Researcher: The target is a Paenibacillus dipeptidyl aminopeptidase, possibly just one domain: MECIVHFEVVHHGTDEIAKLRGLVMTPDKEKPTVDDMQEMLRMMGYEVHCTDEAALRFEPDRAGTDVEEIRIKKVDMGEEVYTPDMQLRAIAEQLMSKPNRSI

The starting nanobody is: QVQLVESGGGLVQAGGSLRLSCAASGRTEDIAITGWFRQAPGKEREFVAAIALNSGKTYYADSVKGRFTISRDNAKNTVYLQMNSLKPEDTAVYYCAASTLFFLRTYRQELYDYWGQGTQVTVSS

Co-folded model of the target and the binder:
Amino acid sequence: MECIVHFEVVHHGTDEIAKLRGLVMTPDKEKPTVDDMQEMLRMMGYEVHCTDEAALRFEPDRAGTDVEEIRIKKVDMGEEVYTPDMQLRAIAEQLMSKPNRSI
Amino acid sequence: QVQLVESGGGLVQAGGSLRLSCAASGRTEDIAITGWFRQAPGKEREFVAAIALNSGKTYYADSVKGRFTISRDNAKNTVYLQMNSLKPEDTAVYYCAASTLFFLRTYRQELYDYWGQGTQVTVSS
């Protein structure tokens, strides 16, 4: 399944936020995992790790980079859209709790 | 909604150097990745190099590693391909391509939505 991950790159010392999209392939109707999104970000050149799984927030592996944070804003799976804020995280967890993580 | 124009092609002797430019216009803020492909007469188009525009991460075909360098100037919406130590087998039409979507297999030409017209590079013996 083709998933379009919308994310933001926040840089130190600026109000400007880069808005980007990446393609992630998942089996069947499963949402991208944290690991799937981390692989996409690392392949795109961002050496980051997840610091908040509920909000899907990522921070640099090393100090001294120009990236402050990466935020997953939504995941577009065709007819279904997933948004990883606190309220939508609870909904997404319900969708992931059954066979193949679809409800 | 994105247009790409290549320039900088020409005739050069083997061992020489050439720099190609890919100027983007339109909704250039949406471009996630820009790549270079080439097609020699009677051959299939092949991947040369790509750059993720926000991070600056680069990707190269094995045949050009160490000789070619892809770079960007985001303020000018331009991507460059510096080609050094050119060989006759580098002779091809070089195409610039772009996508608004990043993807892991940066060498897959079918994933690039926007294409330039191509610029000829000829390397003589």
């Amino acid at each position: 399944m083709e998933c379009i991950v919308h994310f933001e790159v926040v840089h130190h010392g600026t109000d400007e936020i880069a808005k980007l999209r990446g393609l992630v392939m998942t089996p069947d109707k499963e949402k991208p995992t944290v690991d799937d999104m981390q692989e996409m970000l690392r392949m795109m050149g961002y050496e980051v790790h997840c610091t908040d799984e509920a909000a899907l927030r990522f921070e640099p592996d090393r100090a001294g980079t120009d990236v402050e944070e990466i935020r997953i804003k939504k995941v577009d799976m065709g007819e279904e859209v997933y948004t990883p804020d606190m309220q939508l995280r609870a909904i997404a967890e319900q969708l992931m709790s059954k066979p193949n993580r679809s409800i | 909604q994105v247009q790409l124009v290549e320039s900088g092609g020409g005739l050069v002797q083997a061992g020489g150097s050439l720099r190609l430019s890919c100027a983007a216009s339109g909704r250039t803020e949406d471009i996630a990745i820009t790549g270079w492909f080439r097609q020699a007469p009677g051959k299939e188009r092949e991947f040369v190099a790509a750059i993720a525009l926000n991070s600056g991460k680069t990707y190269y075909a094995d045949s050009v590693k160490g000789r070619f360098t892809i770079s960007r100037d985001n303020a000018k919406n331009t991507v460059y391909l510096q080609m050094n130590s050119l060989k006759p087998e580098d002779t091809a039409v070089y195409y610039c391509a772009a996508s608004t979507l990043f993807f892991l297999r940066t060498y897959r030409q079918e994933l690039y939505d926007y294409w330039g017209q191509g610029t000829q590079v000829t390397v003589s013996s």

How does it sit?

Modeller: Every structure and outcome here is a prediction, unverified by measurement. Numbering is sequential along each chain. In the binder's CDR3, T100 hydrogen-bonds to target R21, F102 pairs backbones with R21 and L23, and L101 through L104 lie against that strand and the neighbouring M43/M44 helix. CDR2 meets target L20 and the stretch from M43 to Y46.

Researcher: How would the binder fare with S55T and F102V?

Modeller: Likely far worse, with no reliable placement. Binder S55 hydrogen-bonds to target M44's backbone, and F102 rests against M43 and M44. Valine may be too short to reach those methionines, though either edit could be responsible.

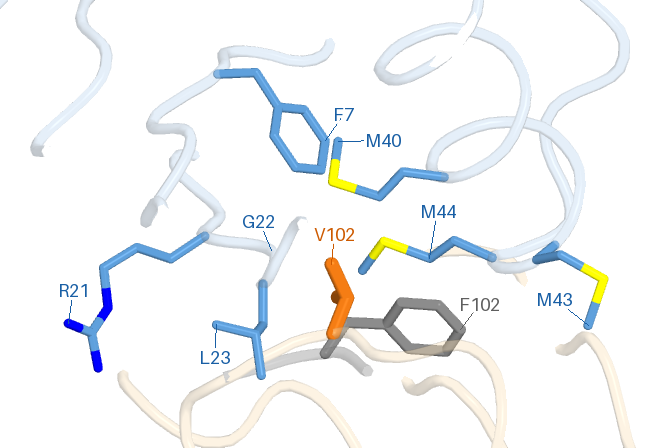
F102V overlaid on the earlier pose near target R21, L23, M43 and M44, with the old side chain gray, the new orange and the target blue. Throughout, dashed lines are the polar contacts of just the one model drawn; some don't hold up in repeat predictions, and the text doesn't count them.

Researcher: Do N54Y and Y59F raise binding?

Modeller: No, they are predicted to lower it, and the pose becomes uncertain. In CDR2, N54 hydrogen-bonds to target Y46, and Y59 to M43's backbone. Tyrosine adds considerable bulk at 54, while phenylalanine lacks the hydroxyl at 59.

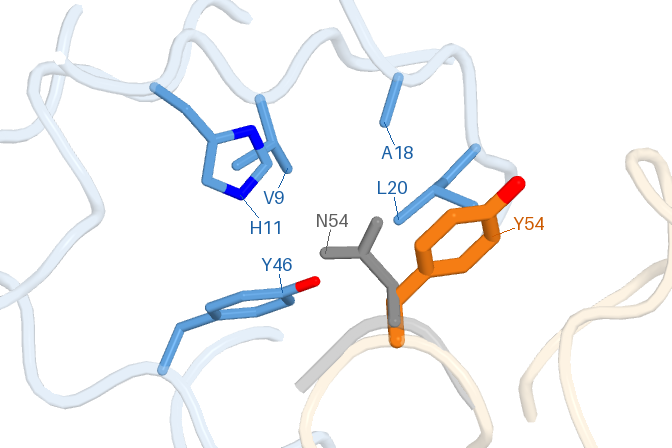
N54Y near target A18, L20 and Y46.

Researcher: Is R105Q tighter or looser?

Modeller: Looser in the prediction, without a dependable pose. It removes a CDR3 charge, but R105 makes no lasting target contact, so the contacts don't explain this.

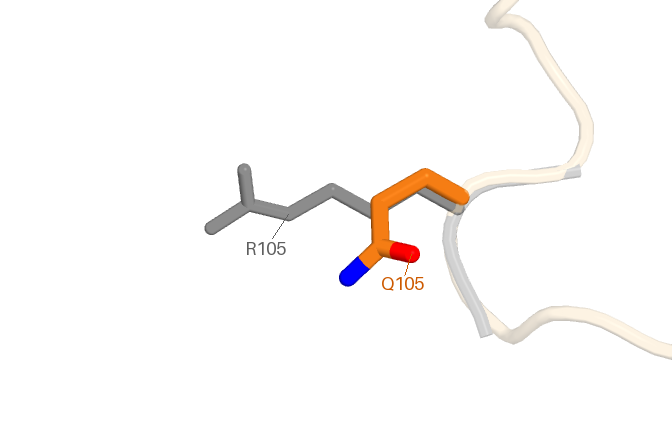
R105Q overlaid on the earlier pose, with no target residue close enough to draw.

Researcher: Good or bad for binding: Y59W, L101G, F103Y and L104M?

Modeller: Predicted to be very bad, with no settled pose. Glycine removes the side chain covering target I4 and R21 through L23, a plausible cost. However, the binder's contacts with the helix, through 59 and 104, and with L23, through 103, are edited too.

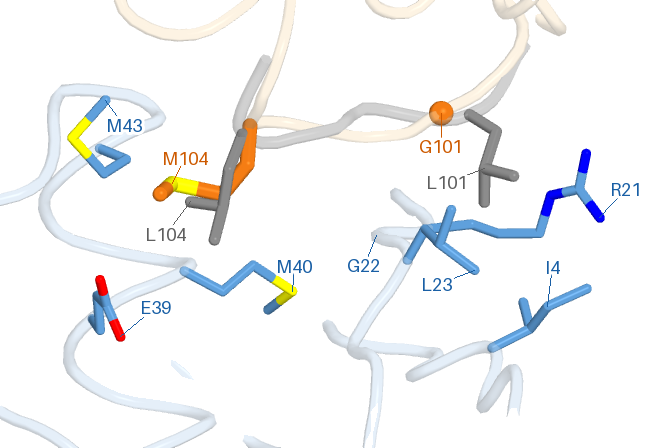
L104M and L101G overlaid on the earlier pose near target I4, L23, M40 and M43.

Researcher: Does F103V damage binding?

Modeller: Yes, predicted binding suffers badly, and no convincing pose emerges. Binder F103 lies against target L23. This lone edit keeps the position hydrophobic, which suggests the ring's reach or breadth matters.

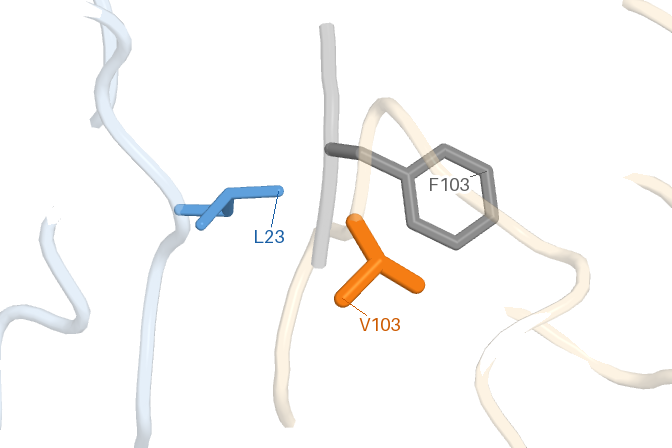
F103V beside target L23.

Researcher: Does L104I outperform the current lead?

Modeller: It is predicted to, and becomes the current lead. Isoleucine touches the same target residues as leucine: E39, M40 and M43. Branching nearer the backbone may fit that surface better, but the unchanged contacts can't establish why.

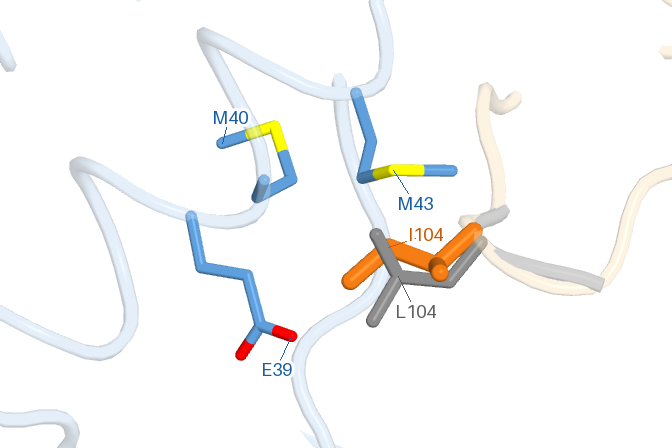
L104I against target E39, M40 and M43.

Researcher: What if the current lead carries K57S and T100S?

Modeller: It likely fares far worse. Serine at 57 loses lysine's packing against target M44 and G45. S100 keeps a hydrogen bond to R21 and adds a backbone pairing, but the binder shifts and I104 leaves E39 and M40. The lost packing may outweigh the extra bond.

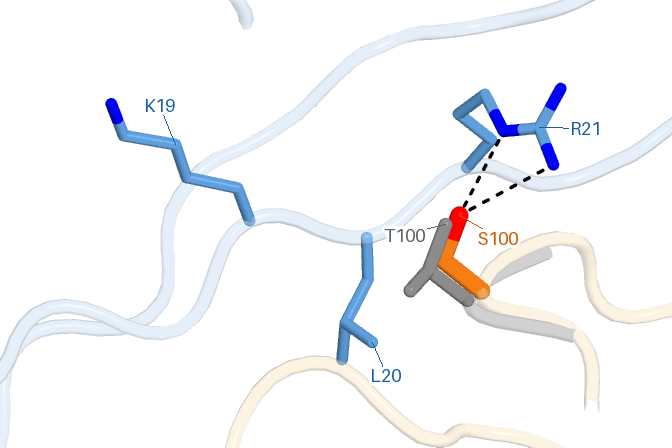
T100S near target K19, L20 and R21, with the old binder overlaid on the new pose.

Researcher: Would S55F with F102M strengthen binding?

Modeller: No, predicted binding drops sharply and the placement is unreliable. Phenylalanine may crowd the turn at target G45, where little S55 sits. At 102, flexible methionine replaces a flat ring against M43 and M44.

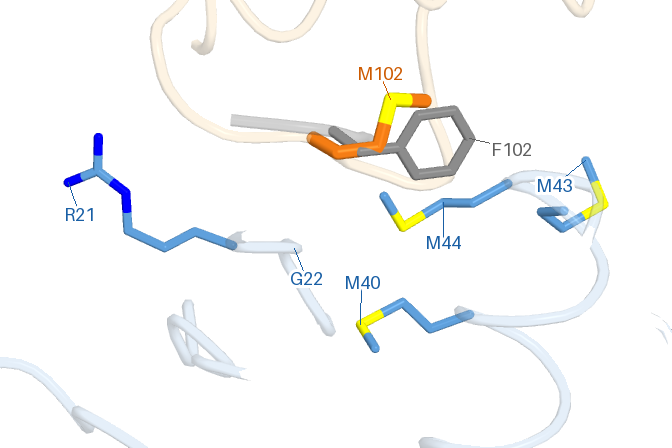
F102M near target R21, M43 and M44.

Researcher: Tighter or looser with S55N and L101R?

Modeller: Much looser, as modelled, with no trustworthy pose. Asparagine enlarges the residue bonded to target M44's backbone. Arginine brings positive charge to leucine's hydrophobic spot beside target R21, which could be unfavorable.

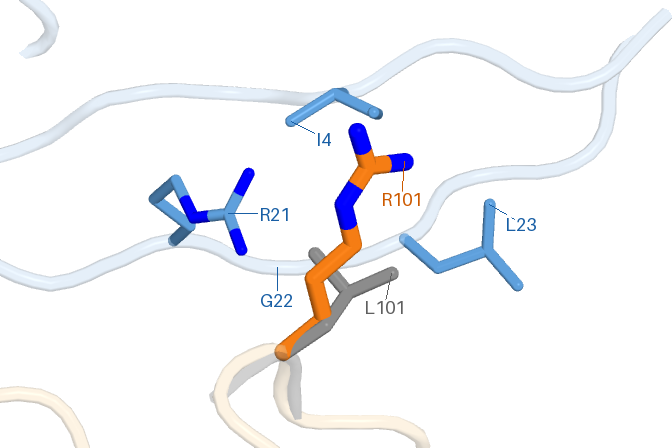
L101R overlaid on the earlier pose near target I4, R21 and L23.

Researcher: Are A52P and F102L good or bad?

Modeller: Very bad for predicted binding, leaving the pose unresolved. Binder A52 only grazes target M44, but proline could distort CDR2. Leucine at 102 offers the target's methionines less surface than phenylalanine does.

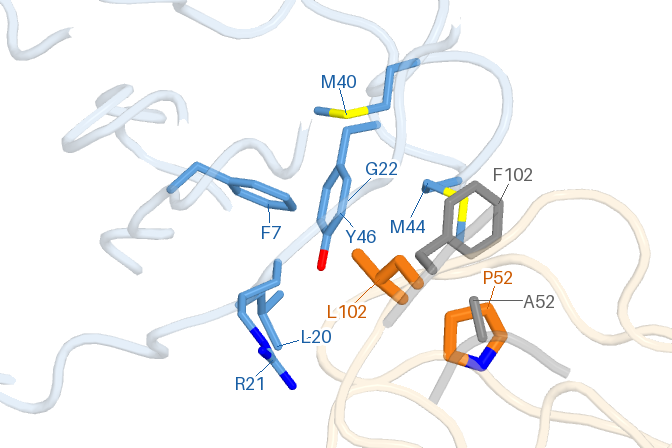
F102L and A52P near target L20, R21 and M44.

Researcher: Do E29P, I33L, N54I and I104N hurt?

Modeller: Yes, severely in the prediction. Positions 29 and 33 stay off the target. I54 trades the Y46 hydrogen bond for packing along M44 through Y46, while the binder shifts and S55 leaves G45 and Y46. Polar N104 merely brushes M43, so lost hydrophobic contact with the helix is one suspect.

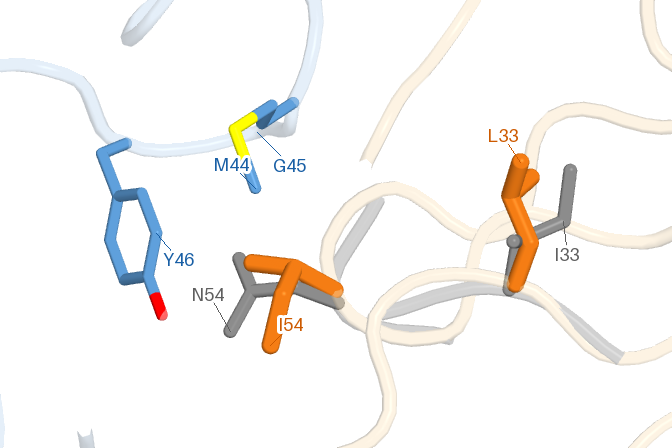
N54I and I33L with target M44, G45 and Y46, the old binder overlaid on the new pose.

Researcher: Do A52L, S55A, Y59N and F102L beat the current lead?

Modeller: No, they are expected to fall far short, with no clear pose. Together they add bulk beside target M44, remove S55's hydroxyl, shorten the residue reaching M43's backbone and again take away F102's ring. Their effects can't be separated.

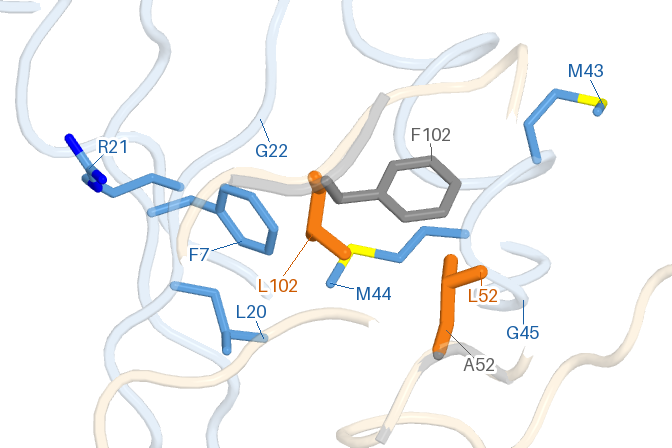
F102L and A52L overlaid on the earlier pose near target R21, M43 and M44.

Researcher: How would A32F and T100S fare?

Modeller: Likely far worse, without a credible placement. Binder A32, in CDR1, skims target R21, and a ring there might crowd T100's hydrogen-bond partner. Serine at 100 features in another large drop, but is never tested alone.

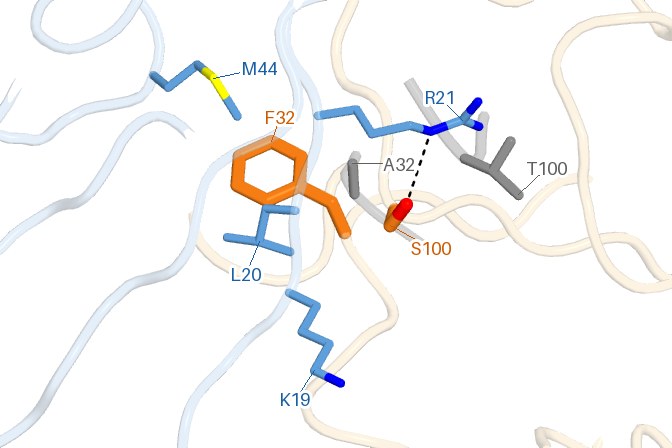
T100S and A32F near target K19, L20, R21 and M44.

Researcher: Do E29L and L53R raise binding?

Modeller: They do, greatly in the prediction, and this becomes the current lead. Where glutamate had no lasting contact, L29 settles against target E16 and A18, perhaps relieving repulsion between glutamates. Position 53 stays off the target, though neither edit is isolated.

The binder shifts, and CDR1's R27 and D30 hydrogen-bond to the backbones of target I17 and K19. In exchange, N54 loses its L20 contact and Y46 hydrogen bond, and S55 its bond to M44.

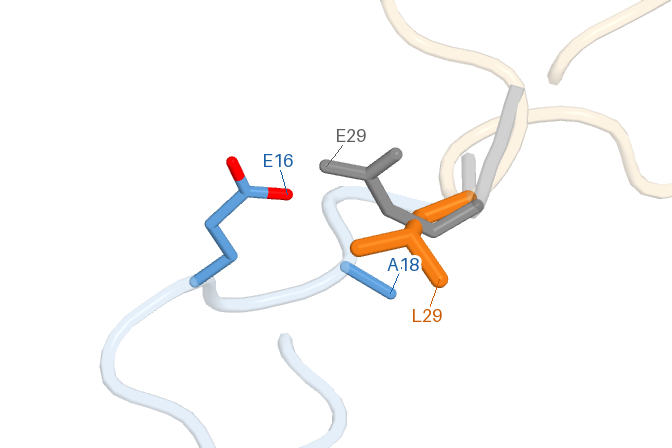
E29L beside target E16 and A18, with the old binder overlaid on the new pose.

Researcher: Do R27G and F103G make it tighter or looser?

Modeller: Far looser, by prediction, and the pose is in doubt. They strip the side chains meeting target I17 and L23, and glycine may loosen both loops. That fits the earlier cost of shrinking binder F103.

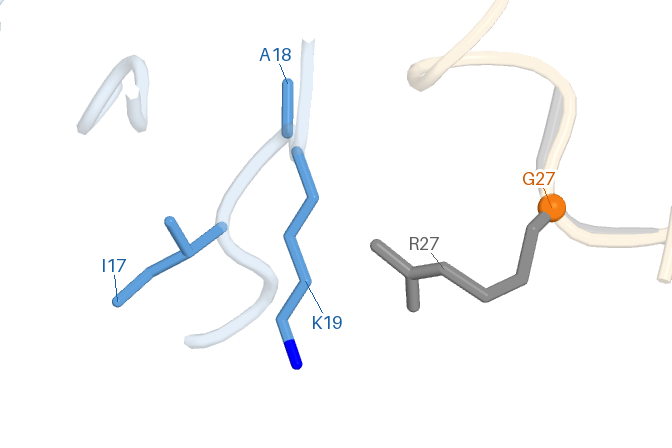
R27G overlaid on the earlier pose near target I17, A18 and K19.

Researcher: Good or bad: I33L, N54V, S99T and R105Q?

Modeller: Good for predicted binding, making this the current lead. V54 exchanges asparagine's hydrogen bonds to the target's M44 and G45 backbone for packing along M44 through Y46, and S55 pairs backbones with M44. Position 99 still only grazes R21, while 33 and 105 remain off the target.

A compact hydrophobe may suit that turn, but credit is uncertain: isoleucine made the same contacts in a losing variant. R105Q, unfavorable alone earlier, is carried along too.

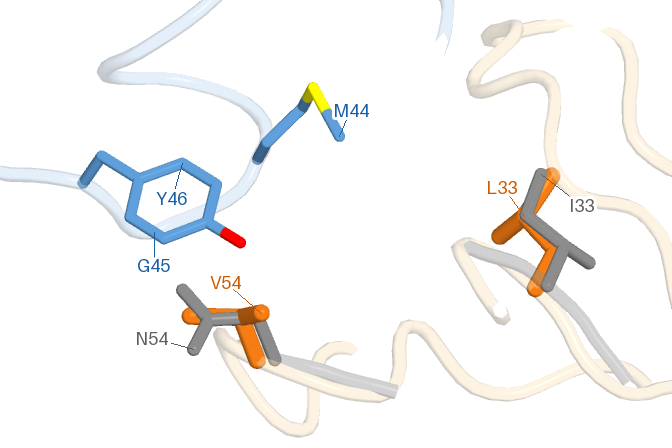
N54V and I33L with target M44, G45 and Y46.

Researcher: Is binding harmed by D30N, A32L, S55I and L101R?

Modeller: Yes, heavily in the model, which can't place the binder reliably. D30N removes a negative charge beside target K19, and L101R again puts a positive one beside R21. The other edits add bulk near M44, possibly disturbing S55's backbone pairing.

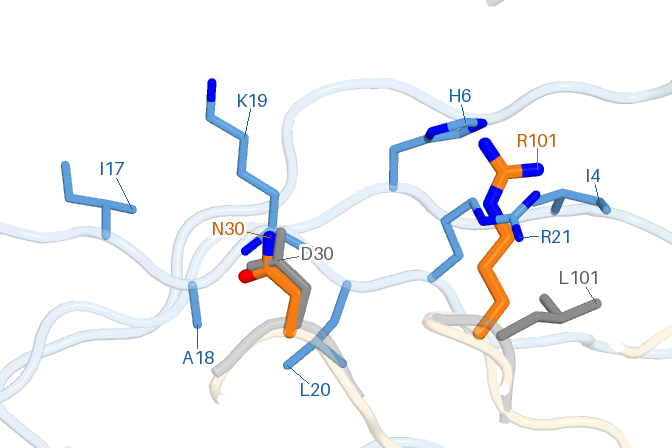
L101R and D30N overlaid on the earlier pose near target I4, K19 and R21.

Researcher: Do D30Q, T100I, L101Y and I104Y outperform the current lead?

Modeller: No, they are predicted to do far worse, with no firm pose. The binder loses its charge beside target K19 and its hydroxyl beside R21, while tyrosines may overfill the spots against L23 and M43.

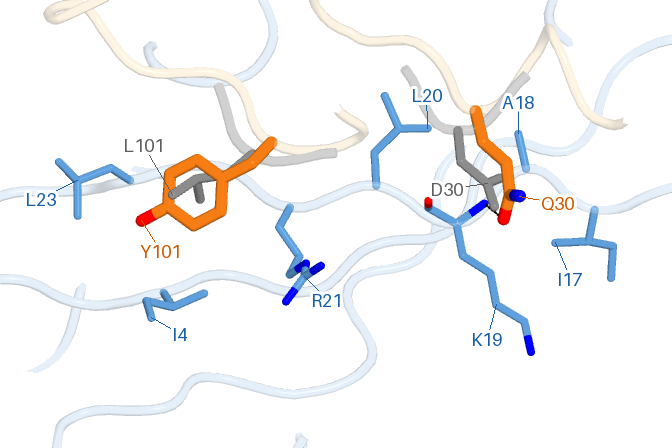
L101Y and D30Q near target I4, K19, R21 and L23.

Researcher: Which design is best overall?

Modeller: The one carrying E29L, I33L, L53R, N54V, S99T, L104I and R105Q: QVQLVESGGGLVQAGGSLRLSCAASGRTLDIALTGWFRQAPGKEREFVAAIARVSGKTYYADSVKGRFTISRDNAKNTVYLQMNSLKPEDTAVYYCAATTLFFIQTYRQELYDYWGQGTQVTVSS

It is predicted to bind far better than the start, with a confidently modelled interface.

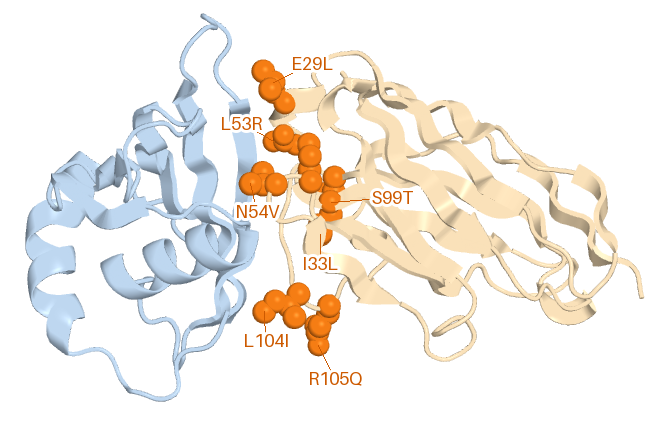
The final complex, target pale blue and binder pale orange, with side chains that differ from the start as orange spheres.

Researcher: What does this target want from a binder?

Modeller: The predictions favor backbone pairing with target R21 and L23, supported by hydrophobic side chains. On the binder, that means T100 with its hydroxyl, L101 along the strand, F102's ring against M43 and M44, F103's against L23, and isoleucine at 104 against M43 and the target's own I103.

In CDR1, the favored arrangement has leucine at 29 against target E16 and A18, with R27 and D30 bonding to the target's backbone. In CDR2, compact V54 and S55 follow the turn after M44. Salt bridges join binder R27, R108 and D113 to target E16, E2 and R21, respectively.

The predictions argue against shrinking binder F103. More tentatively, since those edits came in groups, they disfavor replacing L101, F102 or S55, adding bulk at 32, and putting a polar residue at 104.